# Nanobody replacements at the interface with toxin CcdB

Target, toxin CcdB from Sphingomonadaceae: MARFDVIKTKSDALVVDCQSEFLEYLQTRFVIPLLPPDLEPKIAERLNPVFLIEGQNYVLYPQFSASIAVRELGPPVASLANQHSRIIDALDMLVSGF

Starting nanobody (VHH), numbered sequentially along the chain: QVQLVEYGGGSVQAGGYLRLSCVASGSTFSINIMGWYRQAPGKERELVASISRDGGTNYADSVKGRFTISRDNAKNTVYLQMNSLKPEDTAVYYCAAFSTGFGFGFYWGQGTQVTVSS

Backbone model:
Amino acid sequence: MARFDVIKTKSDALVVDCQSEFLEYLQTRFVIPLLPPDLEPKIAERLNPVFLIEGQNYVLYPQFSASIAVRELGPPVASLANQHSRIIDALDMLVSGF
Amino acid sequence: QVQLVEYGGGSVQAGGYLRLSCVASGSTFSINIMGWYRQAPGKERELVASISRDGGTNYADSVKGRFTISRDNAKNTVYLQMNSLKPEDTAVYYCAAFSTGFGFGFYWGQGTQVTVSS
Repeated sequence: MARFDVIKTKSDALVVDCQSEFLEYLQTRFVIPLLPPDLEPKIAERLNPVFLIEGQNYVLYPQFSASIAVRELGPPVASLANQHSRIIDALDMLVSGF
Repeated sequence: QVQLVEYGGGSVQAGGYLRLSCVASGSTFSINIMGWYRQAPGKERELVASISRDGGTNYADSVKGRFTISRDNAKNTVYLQMNSLKPEDTAVYYCAAFSTGFGFGFYWGQGTQVTVSS
């Protein structure tokens, strides 16, 4: 399991694992959900960026982030590691407004 | 942790109407978004309408002006009023919900058939 892996939870949510590798010992992971387009209005393009995952568009929603038990996470289905700056920028906007 | 059950599917002639309902049970306090998807034979499932906790709604272009989504939080129920039905609306309709916090996840109903004959 690597940082910025895209994972489907046991409850069928698609999430990005944002937890630092140095904290892999914790029994939870900090995740941000990826939702299908148009299901929830975007607040801002920077806060809610769009990613292509296995040929389909998904929208990142940091405002719905959660701490999920490791046992609820399945195997990774994709990685957004090469786009980590967009994910961190969205989380920074939520946390600091910038 | 959330169960969704759809009601109100059936057969109707073109120009008719149906009202679907979806009752949520379980960890319902955390449900942030509810909506309806549909899947016709040989087609991909598509979003029909959604409603957020704050009452914001969204509709597929193909149903705008004909369908109305609404939500009764006291009954944990979402409704889809379908007017001016067309044969192209024939599909299995699925209730969906996204829950945050306790009960985090994306939940689906079993689906209800809607058939519109010409």

All structures and effects on binding described here are computed predictions, not laboratory measurements.

## G105Y

Against the target, the G105Y variant is predicted to perform far worse than its parent, the starting nanobody. G105 in CDR3 only grazes target S11 and A13, and with tyrosine no reliable binding mode emerges. The loop may need glycine's small size or backbone freedom, and G105 stays.

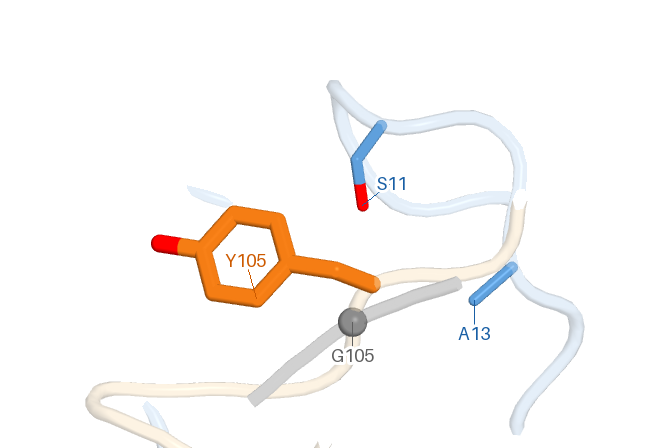
G105Y, with the old residue in gray, the new one in orange and target S11 and A13 in blue. Each close-up shows one of several predicted models, with close polar atoms joined by dashes; some don't hold up in repeat predictions, and the text doesn't count them.

## S52T

S52T is predicted to be detrimental to binding. Serine and threonine at this CDR2 position both make only marginal contact with target E40, so the contacts do not explain the decline. The parent is kept.

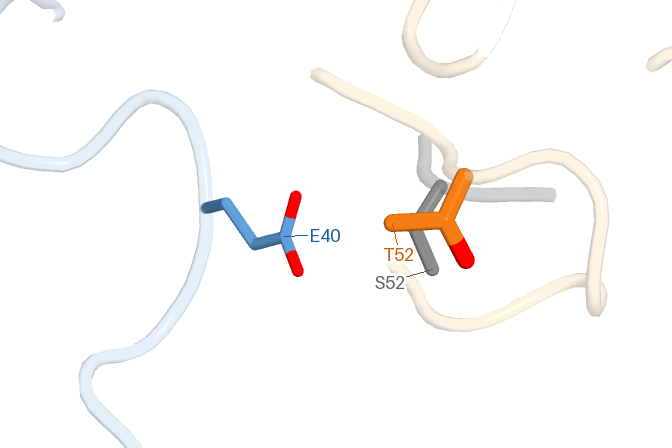
S52T beside target E40.

## F106L

Versus the parent, F106L is modelled to bind worse. F106 in CDR3 pairs its backbone with that of target S11 and rests against target A13, L35 and L39. Leucine meets target P36 instead, and binder W108 loses its hydrogen bond to target D12. The smaller, branched side chain apparently seats this segment differently, and F106 stays.

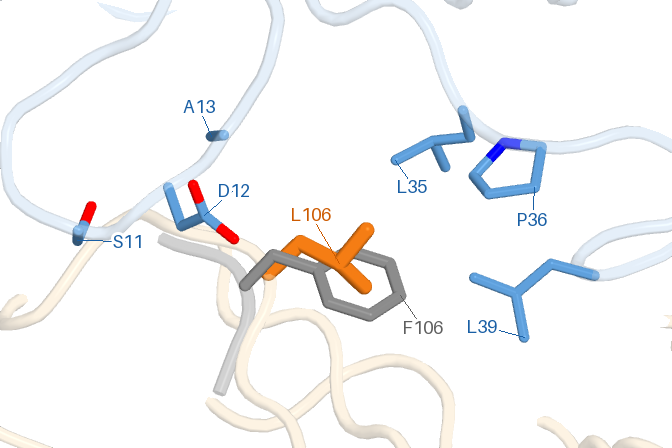
F106L with target S11, D12, A13, L35, P36 and L39.

## F106P

With F106P, the nanobody is expected to bind far less strongly, and no dependable complex is predicted. Proline removes the aromatic ring, restricts the backbone and lacks an amide hydrogen, which could disrupt both the nonpolar contacts and the pairing with target S11. The design is discarded.

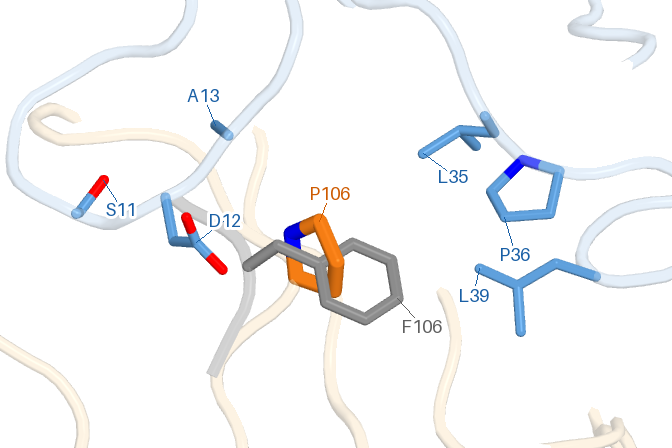
F106P near target S11, A13, L35 and L39.

## F98V

The F98V design performs far worse than the parent in the prediction. F98 in CDR3 covers a hydrophobic patch formed by target P33, L35 and F64, whereas the valine variant has no convincing placement. Valine is probably too short to span this patch, and F98 is retained.

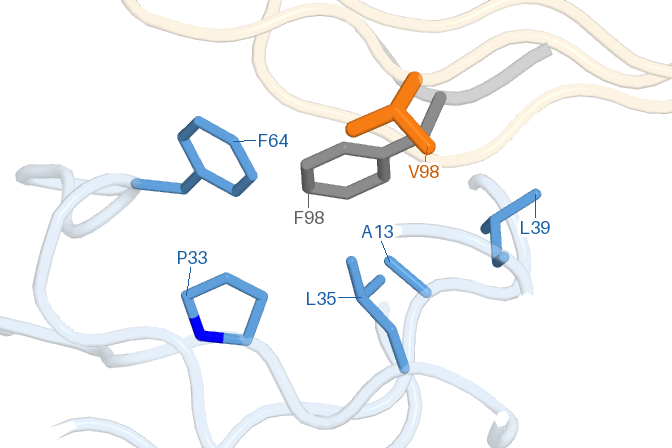
F98V facing target P33, L35 and F64.

## N32Q

Applied to this binder, N32Q is predicted to be beneficial. Both amides lie against target F64 from CDR1. Glutamine's extra methylene may fit the aromatic ring better, although no new contact accounts for the gain. This design becomes the parent.

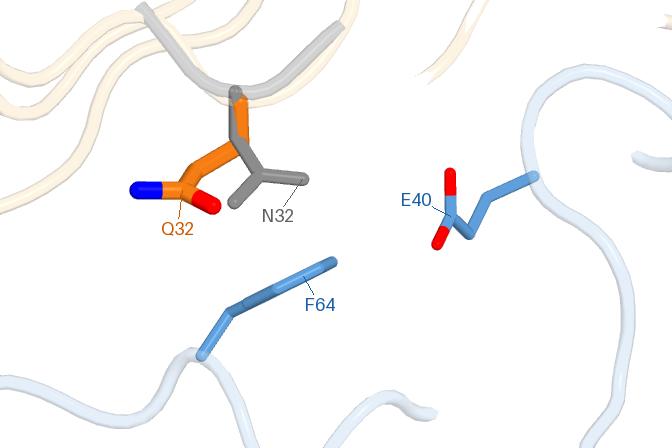
N32Q with target E40 and F64.

## F106Y

Compared with the new parent, F106Y is computed to bind far worse. Tyrosine keeps the backbone pairing with target S11 and the contact with target L39, but leaves target L35. Binder W108 loses its hydrogen bond to target D12, while binder I33 reaches target F64. The added hydroxyl may be awkward to accommodate in this background, and the parent stands.

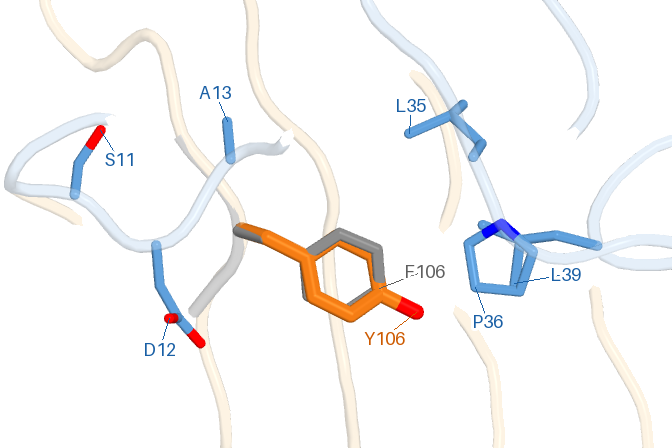
F106Y with target S11, D12, L35 and L39.

## F102P

Carrying F102P, the nanobody is expected to bind about as strongly as the parent. Neither residue at this CDR3 position touches the target consistently, which may explain why so drastic a replacement is tolerated. It is not carried forward.

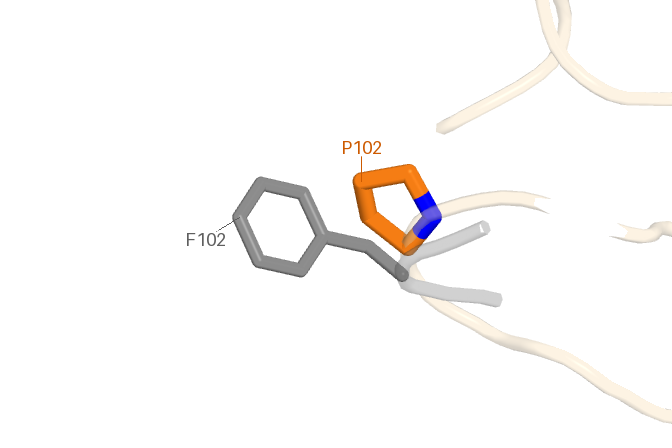
F102P, with no target residue close enough to be drawn.

## S52N, D54G and F106Y

The design combining S52N, D54G and F106Y is predicted to perform worse than the parent. N52 keeps the hydrogen bond that S52 makes to target E40 in this parent and fits more closely against it. Position 54 in CDR2 has no lasting contact before or after. Y106 adds target D12 to the contacts of F106, but framework Y37 parts from target L39. No single replacement can be blamed, and the set is dropped.

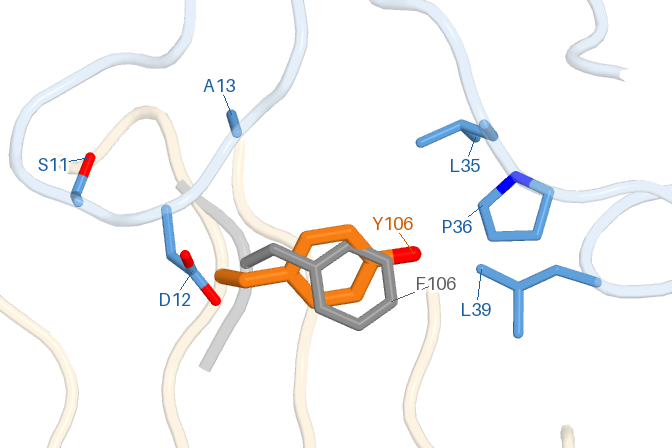
The F106Y site of this design, with target S11, D12, L35 and L39.

## S30G, D54G and F106Y

Together, S30G, D54G and F106Y are predicted to be strongly detrimental. Binder positions 30, in CDR1, and 54 lack steady contacts in either form. Y106 touches only target A13, giving up S11, L35 and L39, while framework Y37 and W108 lose their partners. Two added glycines might loosen the loops, but their effect is not isolated. The parent is kept.

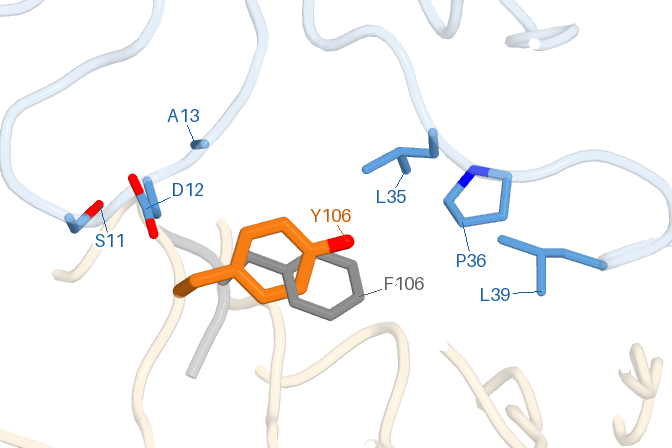
F106Y in this combination, with target S11, A13, L35 and L39.

## F29S, D54G and F106Y

Versus the parent, the design with F29S, D54G and F106Y is modelled to bind better. Neither position 29, in CDR1, nor position 54 engages the target steadily before or after. Y106 keeps its links to target S11 and L39 and exchanges target L35 for D12 and A13. The backbone hydrogen bond of binder F104 moves from target S11 to T9, and binder Y107 now bonds to that serine. Framework Y37 and W108 lose their contacts.

F29S distinguishes this design from the earlier combinations and may act indirectly through loop shape, but it is not tested alone. All three replacements enter the parent.

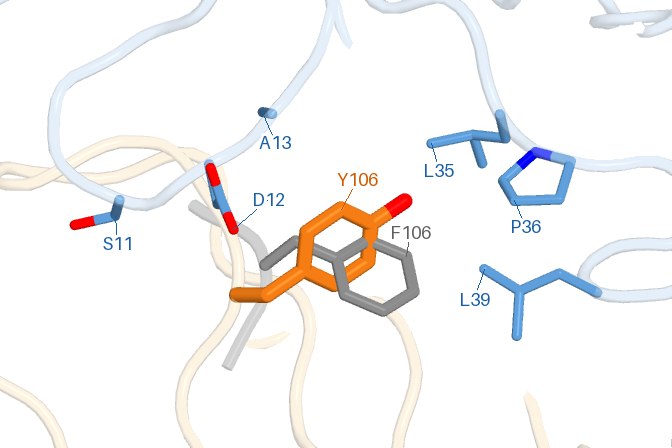
F106Y in this design, with target S11, D12, A13 and L39.

## S50R

With S50R, the nanobody is expected to bind far less strongly. S50 in CDR2 hydrogen-bonds to the backbone of target L39, whereas arginine leans against target P36 and L39 without that bond. The nanobody shifts, forming some new contacts but separating binder I33 from target E40, binder L47 from target L39 and binder F104 from target T9. Arginine seems too large for the site, and S50 stays.

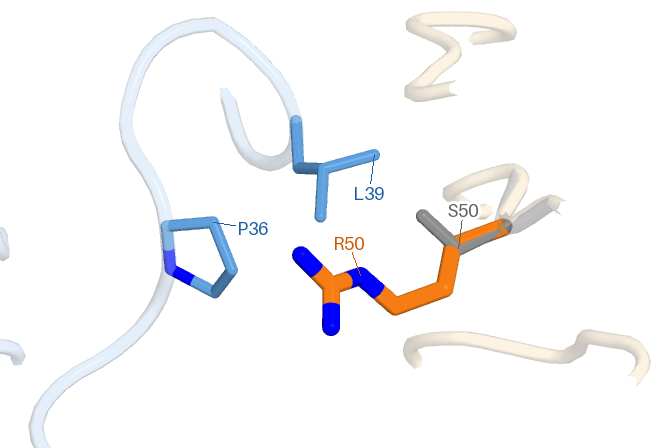
S50R with target P36 and L39, the old binder overlaid on the new pose.

## F104I

The F104I variant is predicted to perform far worse than the parent. F104 in CDR3 nestles among target A13, V15, P33, A66 and I68. Isoleucine keeps the backbone bond to target T9 but reaches only A66 of that group, and binder F98 and Y107 also lose interactions. Hydrophobicity without the ring's breadth appears insufficient, so F104 is retained.

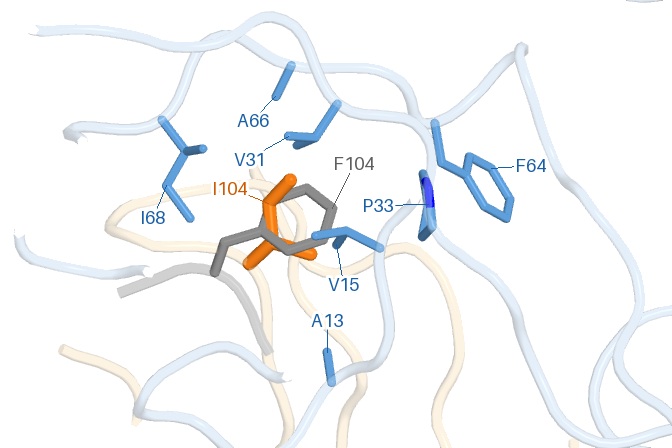
F104I among target A13, V15, P33, A66 and I68.

## S52H

S52H is predicted to be highly detrimental. Serine brushes target E40, while histidine brushes target Y61. Despite added CDR3 contacts, binder I33 and L47 lose touch with target L39, and binder S50 loses its bond to that residue's backbone. The bulky ring plausibly pushes this face away, and the design is discarded.

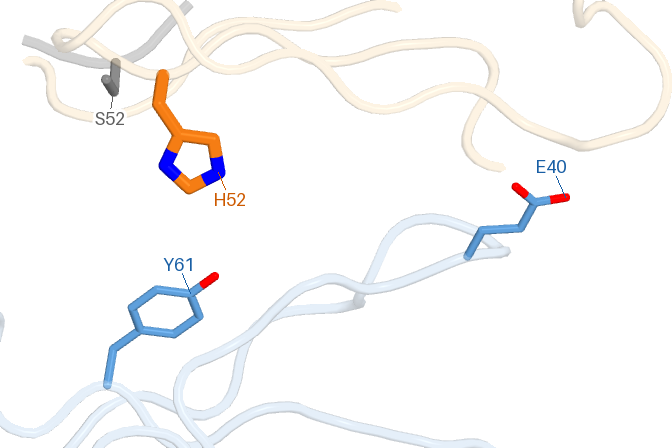
S52H with target E40 and Y61.

## Y106N

Relative to the parent, Y106N is computed to bind far worse. Asparagine preserves the pairing with target S11 and adds a hydrogen bond to the backbone of target D12, but abandons target A13 and L39. Neighbouring hydrogen bonds also rearrange. Polar contacts apparently cannot replace the aromatic surface, and Y106 stays.

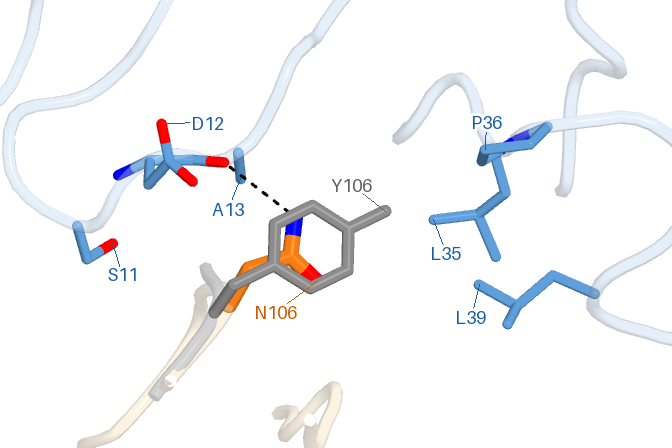
Y106N with target S11, D12, A13 and L39.

## S52N

With S52N alone, the nanobody is expected to bind more strongly. In this parent S52 scarcely reaches target E40, whereas asparagine rests against it and forms a hydrogen bond. The amide probably offers more reach than serine or threonine without histidine's bulk. This design becomes the parent.

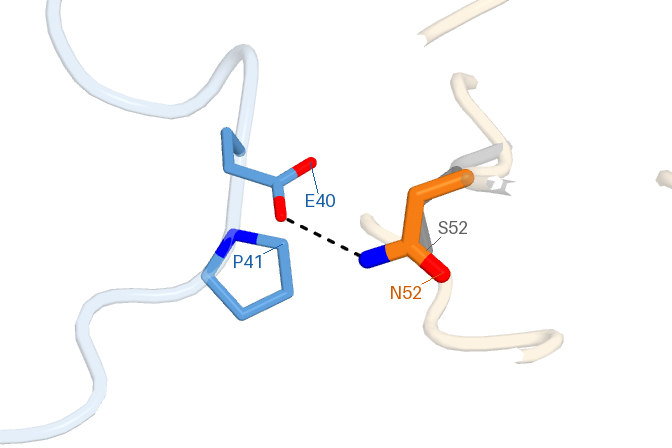
S52N with target E40 and P41.

## F102Y

The F102Y variant is predicted to perform on par with the parent. F102 now lies against target E72, which tyrosine only skims, suggesting that this contact contributes little. F102 is kept.

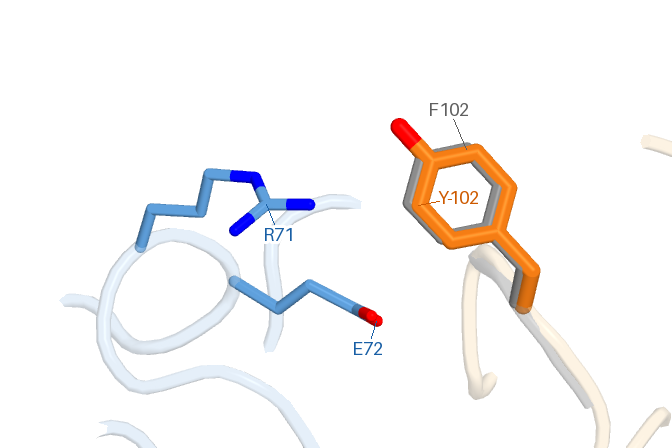
F102Y beside target R71 and E72.

## N52S, G54D and Y106F

Applied together, the reversions N52S, G54D and Y106F are predicted to be detrimental. S52 loses the hydrogen bond to target E40, position 54 still has no steady partner, and F106 trades target A13 for L35. Binder W108 regains its bond to target D12, but binder I33 leaves target F64, and the G103 and F104 backbones lose bonds to target E72 and T9, respectively. The individual effects are not separated, and the parent stands.

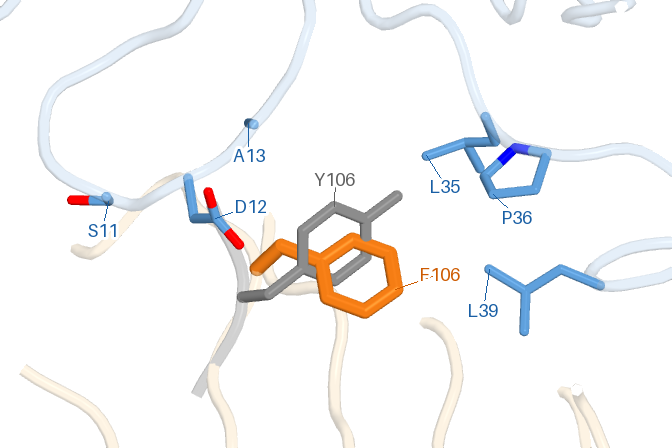
Y106F with target S11, D12, A13, L35 and L39.

## The best design

The best design carries F29S, N32Q, S52N, D54G and F106Y. It is predicted to bind far better than the starting nanobody, with a confidently modelled interface.

Final sequence: QVQLVEYGGGSVQAGGYLRLSCVASGSTSSIQIMGWYRQAPGKERELVASINRGGGTNYADSVKGRFTISRDNAKNTVYLQMNSLKPEDTAVYYCAAFSTGFGFGYYWGQGTQVTVSS

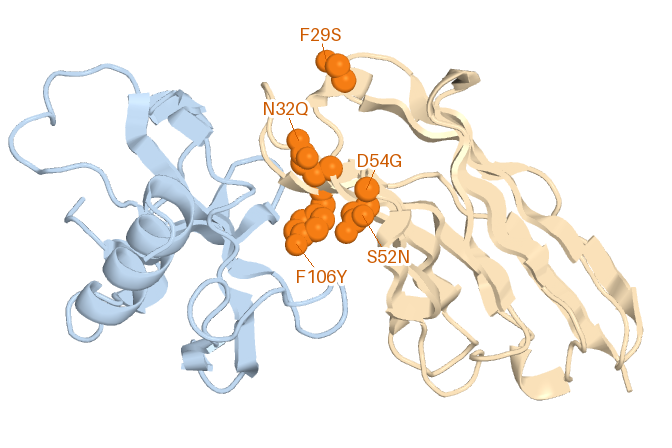
The final complex, with the target in pale blue, the binder in pale orange and the replaced side chains as orange spheres.

## What the predictions favor

The predictions favor broad aromatic side chains in CDR3: F98 over target P33, L35 and F64, F104 in the hydrophobic site around target V15 and I68, and a ring at 106 beside target L39. Tyrosine at 106 depends on context and is favored only in designs that also carry F29S and D54G. The loop's backbone adds hydrogen bonds to target T9, S11 and E72, while binder position 102 tolerates change.

Elsewhere, they favor glutamine at 32 against target F64 and compact polar residues in CDR2, with S50 bonding to the backbone of target L39 and N52 to target E40. They disfavor bulky replacements at binder positions 50, 52 and 105, threonine at 52, smaller aliphatic residues at 98 and 104, and leucine, proline or asparagine at 106.